Reading a minibinder's interface with glutathione peroxidase

Our starting design is a 63-residue, three-helix minibinder that sits against the loops and helices of a glutathione peroxidase from Ceratobasidium. Every structure here is a computer prediction, and every outcome is computed from the modelled interface rather than measured.

The target sequence: MILRPALISTALRARPLRSTTSSFILSSFATSSSGPTEYQKRQMGAKETVEAAIAGHKVVVFSKSYCPYCKAAKARIGELDVADVDIYELDEREDGAEIQAYLLDKTKQRTVPNIFISQTHIGGSDDLQAALRKGTVQELLAK

The starting binder: GAREKKERMFKLVEELFRRLSSGRRREFFEEFQEAMDEYEPLYHEDPEKFYEAMIELLDRWAQ

Backbone model:
Amino acid sequence: MILRPALISTALRARPLRSTTSSFILSSFATSSSGPTEYQKRQMGAKETVEAAIAGHKVVVFSKSYCPYCKAAKARIGELDVADVDIYELDEREDGAEIQAYLLDKTKQRTVPNIFISQTHIGGSDDLQAALRKGTVQELLAK
Amino acid sequence: GAREKKERMFKLVEELFRRLSSGRRREFFEEFQEAMDEYEPLYHEDPEKFYEAMIELLDRWAQ
């Protein structure tokens, strides 16, 4: 059994409170004036990009190049002998943040990898492994 | 360089994930994802330092 390092207690100090507080504060001060137009245009472009990718490819992986879980998912997908795989490295795209935000809205998943097979949302790396064990991936690829 | 430290970080994640129970894997995944999100600006400024910071985090997890 691996003892938990002090880093686990560190998660208590920073992320949940800051994230929650920032979200509520932004929501309270958000205005509907003309300022969001440019933001809305980027969000519309991200939606179009994501939906076209999902519709146009058998397997789509939304990824970040520095993410080990993304590497694991891409390697596992590479073993499947599927020719039609499209990979979006969000950290290498100017619209990467907008794409990730759209994916959160669409799938309720903020994290990468974010994987689609035959237009069906699989989820992340753990979800891919589970779907492979169940034969779900193989069924989707056969369609 | 950065590539070597990237490979080291990836190997450490794989080793930790293999050793952890399923419940501990989910906790680790969430904390690591949050750290990657927090340090993403550093990745764009200095990838080598980004990987160094992530390795230090992983070493603490391994203890």
């Amino acid at each position: 059994m691996i003892l938990r390092p002090a880093l686990i207690s560190t998660a208590l100090r920073a992320r949940p409170l800051r994230s929650t507080t920032s979200s509520f504060i932004l929501s309270s001060f958000a205005t509907s004036s003309s300022g969001p137009t440019e933001y809305q245009k980027r969000q519309m472009g991200a939606k179009e990009t994501v939906e076209a990718a999902i519709a146009g490819h058998k397997v789509v992986v939304f990824s970040k190049s520095y993410c080990p879980y993304c590497k694991a998912a891409k390697a596992r997908i590479g073993e499947l002998d599927v020719a039609d795989v499209d990979i979006y490295e969000l950290d290498e795209r100017e619209d990467g943040a907008e794409i990730q935000a759209y994916l959160l809205d669409k799938t309720k998943q903020r994290t990468v990898p974010n994987i689609f097979i035959s237009q069906t949302h699989i989820g992340g790396s753990d979800d891919l492994q589970a779907a492979l064990r169940k034969g779900t991936v193989q069924e989707l690829l056969a369609k | 360089g950065a590539r070597e430290k990237k490979e080291r970080m990836f190997k450490l994640v794989e080793e930790l994930f293999r050793r952890l129970s399923s419940g501990r894997r989910r906790e680790f995944f969430e904390e690591f994802q949050e750290a990657m999100d927090e340090y993403e600006p550093l990745y764009h400024e200095d990838p080598e330092k980004f990987y160094e910071a992530m390795i230090e985090l992983l070493d603490r997890w391994a203890q």

The binder gathers around the target's Tyr66, Cys67, Pro68 and Tyr69. Its first helix covers Pro68, its second runs across all four, and its third brings two aromatic rings to Tyr66. Around this patch, the binder's Glu40 and Asp37 form salt bridges with the target's Lys64 and Arg110, respectively. Each mutant is compared with the baseline, the best design so far, and its replacements carry forward only if it does better.

Take leucine in place of Gln33 together with phenylalanine in place of Glu38, both in helix 2. Gln33 rests against the target's Thr111 and hydrogen-bonds to the backbone of its Val112, while Glu38 has no steady contact. Would the pair raise or lower binding? Lower it greatly, the prediction says. The mutant cannot be placed reliably on the target. Losing a polar side chain beside the target's backbone may be responsible, but we cannot separate the two replacements.

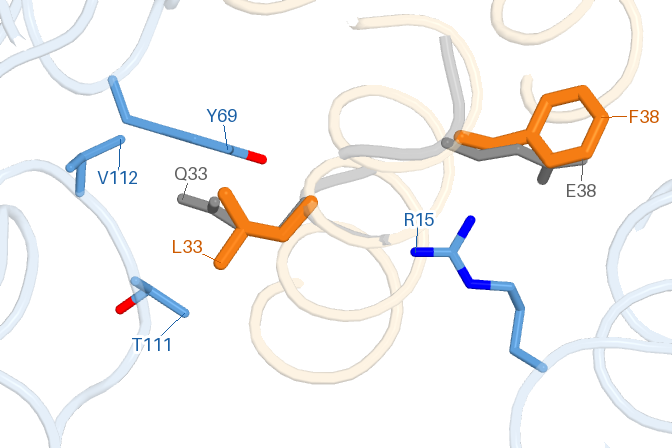
Leucine in place of Gln33 and phenylalanine in place of Glu38 are laid onto the earlier pose, with old side chains gray, new ones orange and the target's Arg15, Tyr69, Thr111 and Val112 blue. Here and below, any dashes link polar atoms that lie close in one sampled model; some don't hold up in repeat predictions, and the text doesn't count them.

In helix 3, Phe50 leans on the target's Tyr66. Is a mutant with valine in place of Phe50 a poorer binder? Yes, it is predicted to be poorer. Its position on the target becomes uncertain, perhaps because short, branched valine cannot reach as far as the ring.

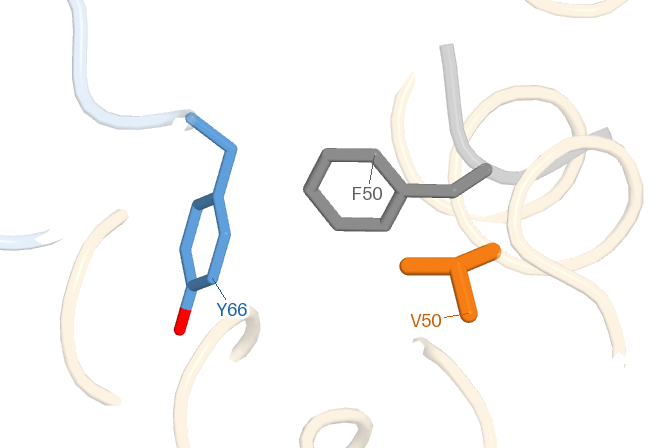
Valine in place of Phe50 appears with the target's Tyr66.

Ala62, near the end of helix 3, makes no lasting contact with the target. Can you tell me whether valine in place of Ala62 damages the interface? No, predicted binding holds. Valine finds no partner either, so its extra bulk probably matters little.

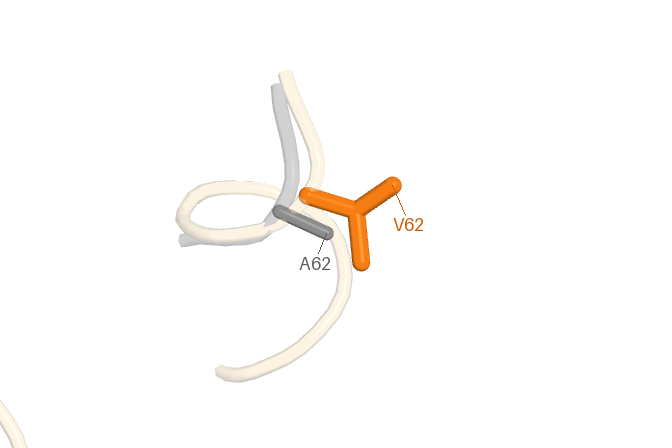
Valine in place of Ala62 is shown, with no target residue close enough to draw.

Aspartate in place of Arg24 reverses a charge in helix 2, at a position with no steady target contact. Good idea or bad idea? Neither, really, as computed binding stays about level. The aspartate is also unengaged, which suggests that the target is indifferent to this charge.

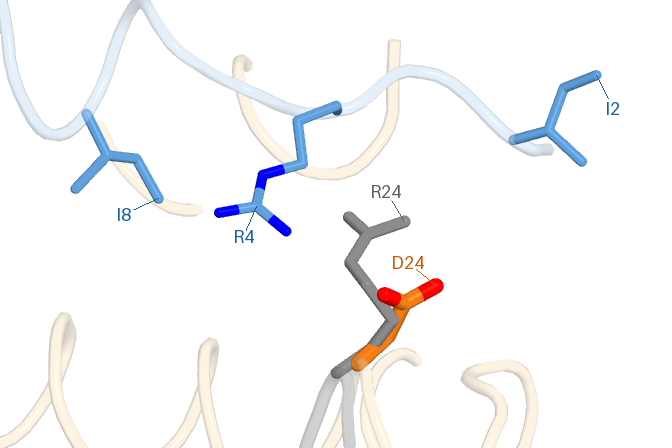
Aspartate in place of Arg24 appears with the target's Ile2, Arg4 and Ile8.

Glu40, in helix 2, pairs with the target's Lys64 and both touches and hydrogen-bonds to its Tyr66. Does lysine in place of Glu40 favour or disfavour binding? It disfavours binding in the model, and no dependable arrangement emerges. Lysine cannot keep a salt bridge with another lysine, and the two positive charges probably repel.

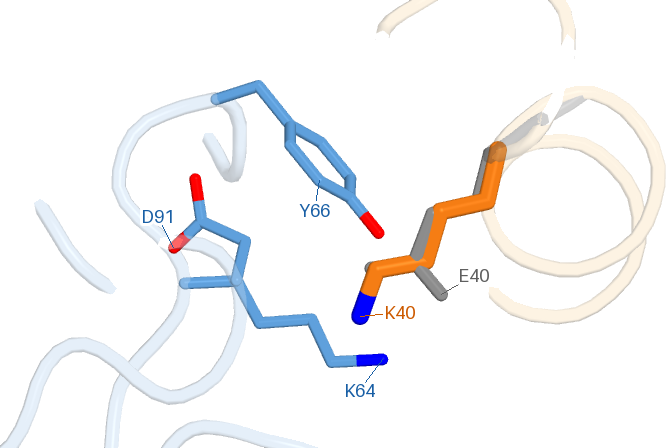
Lysine in place of Glu40 is laid onto the earlier pose beside the target's Lys64, Tyr66 and Asp91.

Tyr51 is the other helix 3 ring against the target's Tyr66. Which binds more tightly, the baseline or a mutant with aspartate in place of Tyr51? The baseline is expected to. The mutant's placement is unclear, but a short, charged side chain is plausibly a poor substitute for a broad aromatic surface.

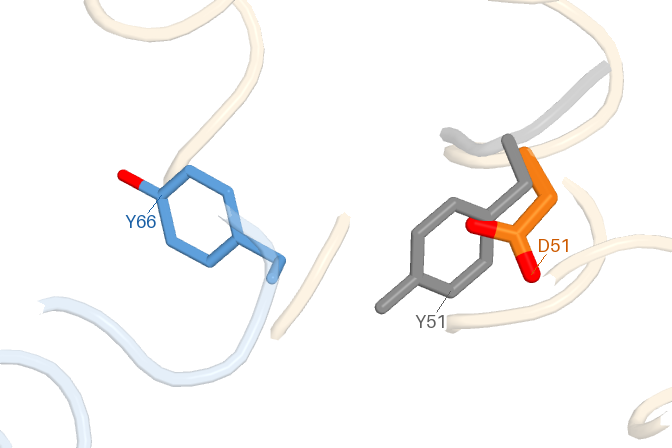
Aspartate in place of Tyr51 appears with the target's Tyr66.

Phe32, in helix 2, lies against the target's Pro68 and Tyr69. Would tryptophan in place of Phe32 raise or lower binding? Neither, as predicted binding is about unchanged. Tryptophan touches the same two residues, though the binder shifts and its Glu40 stops packing against the target's Tyr66. The larger ring seems to be accommodated without adding anything.

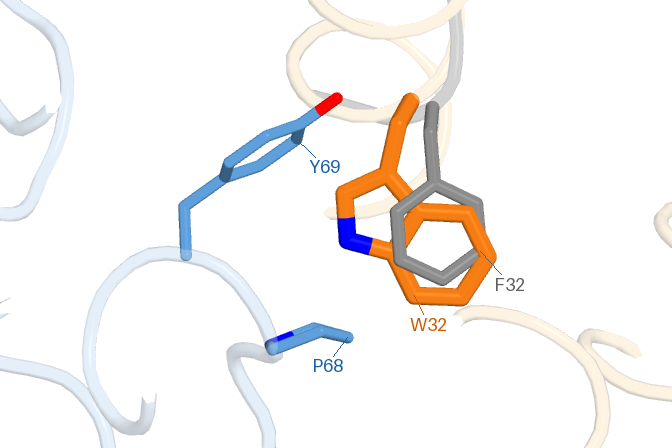
Tryptophan in place of Phe32 appears with the target's Pro68 and Tyr69, the old binder laid onto the new pose.

Glu34, also in helix 2, only grazes the target's Arg110. Does isoleucine in place of Glu34 make a poorer binder? No, an equivalent one by prediction. Isoleucine makes no steady contact, so that glancing encounter between opposite charges was probably worth little.

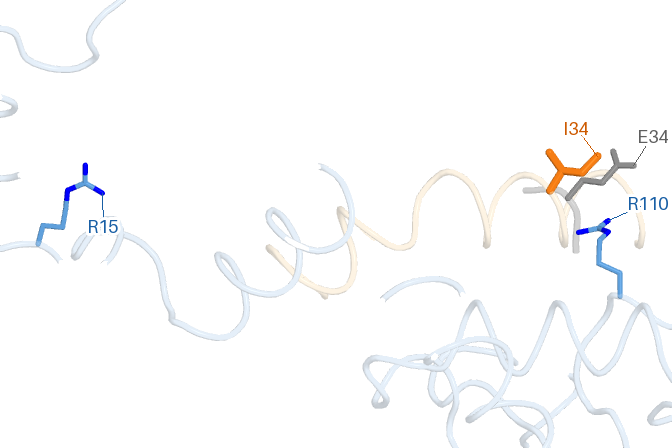
Isoleucine in place of Glu34 appears with the target's Arg15 and Arg110.

Return to Phe50 and its contact with the target's Tyr66. Can you say whether leucine in place of Phe50 damages the interface? Yes, modelled binding suffers, and the complex has no trustworthy geometry. Leucine is hydrophobic and longer than valine, yet both fall short, suggesting that this position needs the size or flat face of a ring.

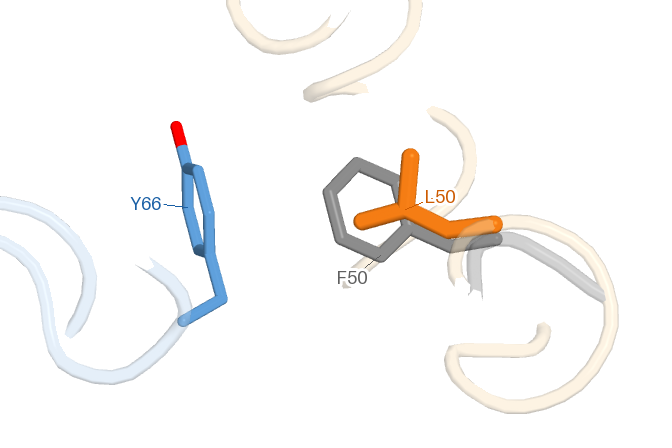
Leucine in place of Phe50 is laid onto the earlier pose beside the target's Tyr66.

Tyr43, in helix 2, hydrogen-bonds to the target's Ser65 and nestles against its Tyr66. Is glutamate in place of Tyr43 a good idea or a bad one? A bad one, since predicted binding drops. We have no reliable contacts to inspect, but glutamate, although able to accept hydrogen bonds, presumably cannot reproduce the ring's packing and reach.

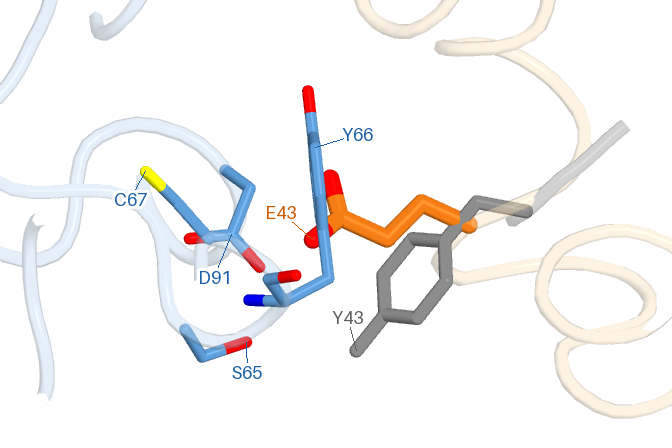
Glutamate in place of Tyr43 is laid onto the earlier pose beside the target's Ser65, Tyr66, Cys67 and Asp91.

The baseline is still the starting design, with Phe32 against the target's Pro68 and Tyr69. Does methionine in place of Phe32 favour or disfavour binding? It strongly favours predicted binding, and this mutant becomes the baseline. Met32 touches only Tyr69, while the binder's Met36, a helical turn away, gains contact with Pro68. A slim, flexible side chain may let its neighbours settle in a way that neither phenylalanine nor tryptophan allows.

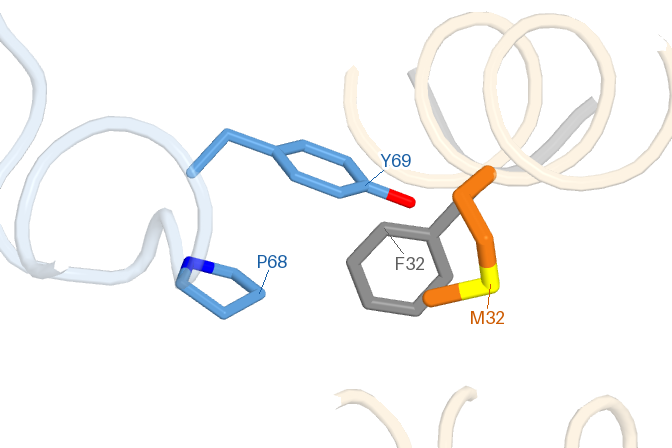
Methionine in place of Phe32 appears with the target's Pro68 and Tyr69.

Gln33 still meets the target's Thr111 and hydrogen-bonds to its Val112 backbone. Compare isoleucine in place of Gln33 with the baseline: which binds more tightly? The baseline, by a wide computed margin. Isoleucine gives up both contacts and touches the target's Tyr69 instead. As the earlier leucine mutant also hints, a branched hydrophobic side chain seems ill suited to this target loop.

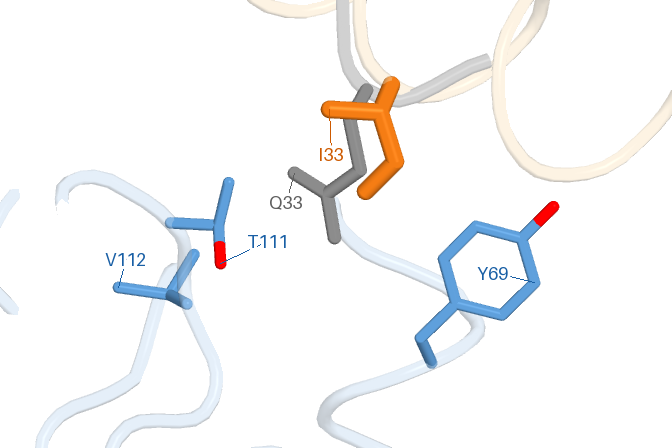
Isoleucine in place of Gln33 appears with the target's Tyr69, Thr111 and Val112.

Now take lysine in place of Phe29 with tyrosine in place of His44, both in helix 2. In the baseline, Phe29 touches the target's Tyr69 and His44 its Asp91. Would the pair raise or lower binding? Raise it, the prediction says, and both replacements carry forward. Lys29 keeps the Tyr69 contact and adds a salt bridge to the target's Asp126. Tyr44 stays against Asp91, to which the binder's Tyr43 now hydrogen-bonds.

Some contacts go: the binder's Val13 leaves the target's Tyr69, Gln33 loses its bond to the target's Val112, and Glu40 stops packing against the target's Lys64 while keeping the salt bridge. Lysine offers both a hydrocarbon stem for a ring and a charged tip for an acid, and the new polar contacts plausibly outweigh the losses, though neither replacement can take the credit alone.

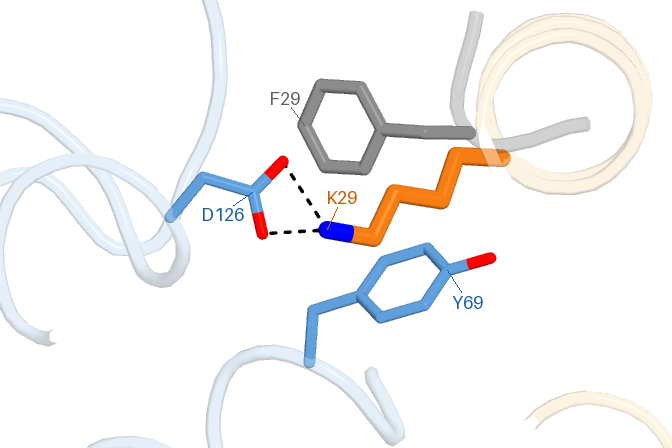
Lysine in place of Phe29 appears with the target's Tyr69 and Asp126.

Met9, in helix 1, covers the target's Pro68, and Tyr51 flanks its Tyr66. Is a mutant with asparagine in place of Met9 and isoleucine in place of Tyr51 a poorer binder? Yes, far poorer by prediction. Neither new residue holds a contact, and the binder shifts. Its Glu14 and Phe17 reach the target's Pro68, and the Phe17 backbone hydrogen-bonds to the target's Tyr69. Meanwhile Lys6 loses its bond to the target's Ser65 backbone, and Phe10 leaves the target's Tyr66 and Cys67. Removing two supports probably unseats the binder, though their shares are unknown.

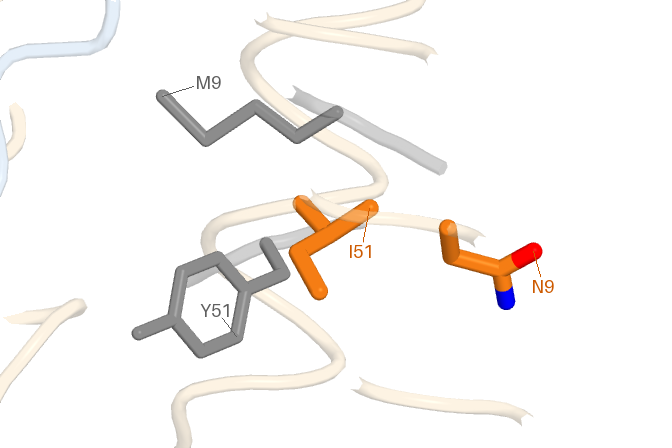
Asparagine in place of Met9 and isoleucine in place of Tyr51 are shown with the old binder laid onto the new pose and no target residue close enough to draw.

Glu40 retains its salt bridge to the target's Lys64 and its hydrogen bond and packing with the target's Tyr66. Can you tell me whether aspartate in place of Glu40 damages the interface? Yes, predicted binding suffers badly, with no convincing placement for the mutant. Aspartate keeps the charge but is one carbon shorter, so reach appears to matter as well.

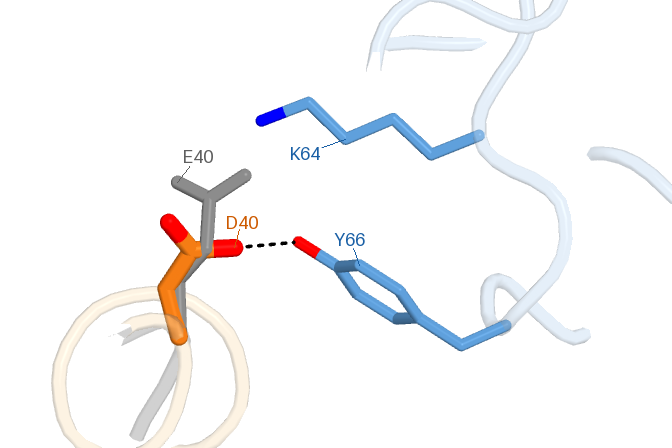
Aspartate in place of Glu40 appears with the target's Lys64 and Tyr66.

Phe17, in helix 1, touches the target's Tyr69 in the starting design but has no steady contact in the baseline. Glutamate in place of Phe17: good idea or bad idea? Good idea, as predicted affinity rises, and this mutant becomes the baseline. Glu17 lies against Tyr69 and hydrogen-bonds to it. The binder's Val13 also returns to that tyrosine, and Gln33 regains its bond to the target's Val112. A carboxylate is a natural partner for a tyrosine hydroxyl and may steady this side of the interface.

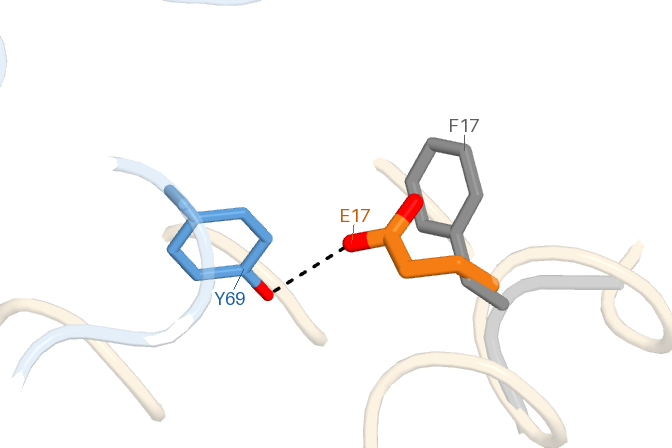
Glutamate in place of Phe17 appears with the target's Tyr69, the old binder laid onto the new pose.

With Gln33 again engaging the target's Thr111 and Val112, does glutamate in place of Gln33 favour or disfavour binding? It does neither in the model, so glutamine stays. Glutamate keeps the Thr111 contact but loses the backbone hydrogen bond. That bond alone therefore seems unable to explain the isoleucine result, and a polar side chain of glutamine's shape may matter more.

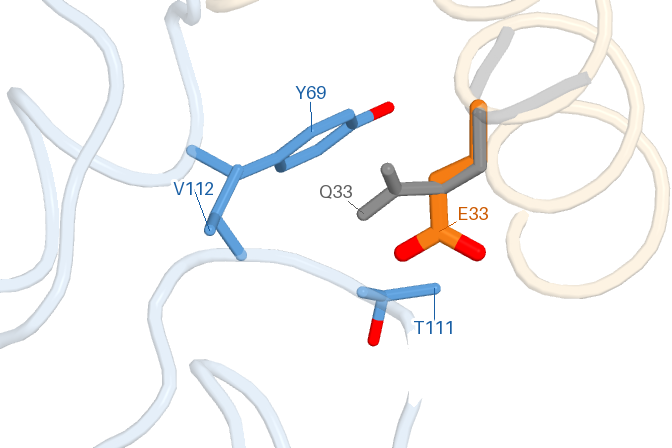
Glutamate in place of Gln33 appears with the target's Tyr69, Thr111 and Val112.

Consider valine in place of Lys29 with tyrosine in place of Glu40. Lys29 engages the target's Tyr69 and Asp126, and Glu40 its Lys64 and Tyr66. Which binds more tightly, mutant or baseline? The baseline is predicted to, by far. How the mutant would sit is unresolved. Neither new side chain can form a salt bridge, a likely cause, although we cannot divide the loss between them.

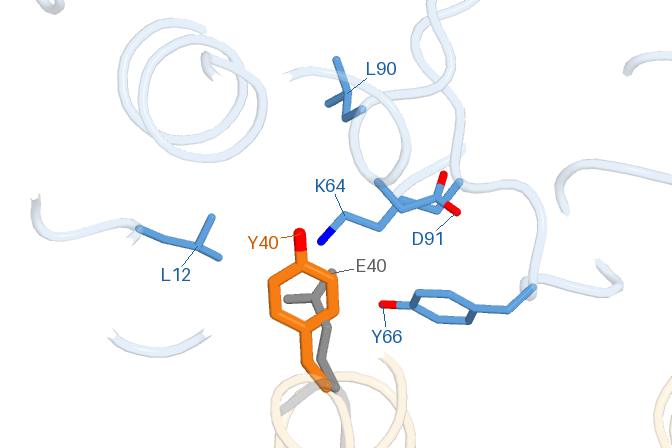
Tyrosine in place of Glu40 is laid onto the earlier pose among target residues including Lys64, Tyr66 and Asp91.

Asp37, in helix 2, began in a salt bridge with the target's Arg110 but now only brushes it. Would leucine in place of Asp37 raise or lower binding? Neither, as expected binding is much the same, and aspartate stays. Leucine skims the target's Lys64, Gln100 and Arg110, suggesting that this position now carries little load.

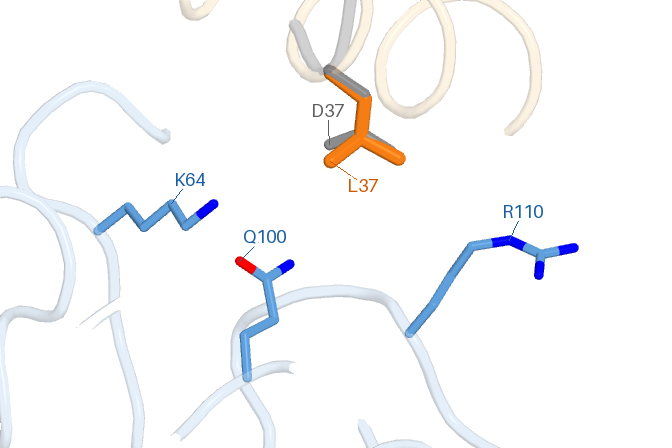
Leucine in place of Asp37 appears with the target's Lys64, Gln100 and Arg110.

The best design overall has glutamate in place of Phe17, lysine in place of Phe29, methionine in place of Phe32 and tyrosine in place of His44. It is predicted to bind far better than the starting design, and its interface is modelled with confidence.

Its sequence: GAREKKERMFKLVEELERRLSSGRRREFKEEMQEAMDEYEPLYYEDPEKFYEAMIELLDRWAQ

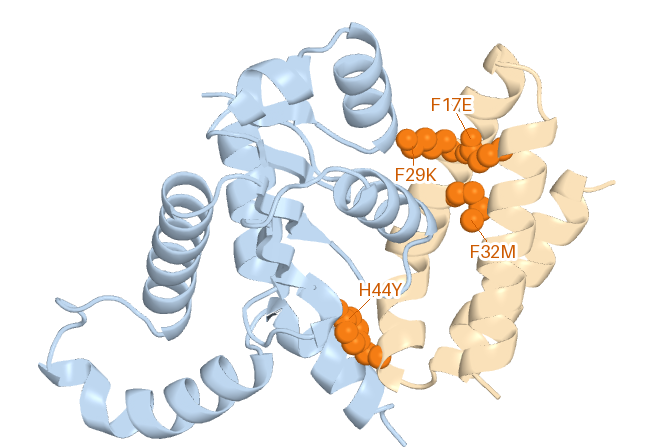
The whole final complex shows the target in pale blue and the binder in pale orange, with side chains that differ from the start as orange spheres.

What, then, does this target want? The predictions favour a binder that surrounds the target's Tyr66 with the rings of Phe10, Tyr43, Phe50 and Tyr51, and covers its Pro68 and Tyr69 with hydrophobic Met9, Val13, Met32 and Met36. At binder position 32, they prefer flexible methionine to either aromatic residue tried.

Around that core they favour polar partners with enough reach: glutamate at 40 for the target's Lys64 and Tyr66, glutamate at 17 for its Tyr69, and glutamine or glutamate at 33 for its Thr111. Lysine at 29 and tyrosine at 44, facing the target's Asp126 and Asp91, are supported as a pair. Binder positions 24, 34, 37 and 62 tolerate the replacements tried. The predictions argue against trading the rings at 43, 50 or 51 for smaller side chains, putting a branched hydrophobic residue at 33, and shortening Glu40 or reversing its charge.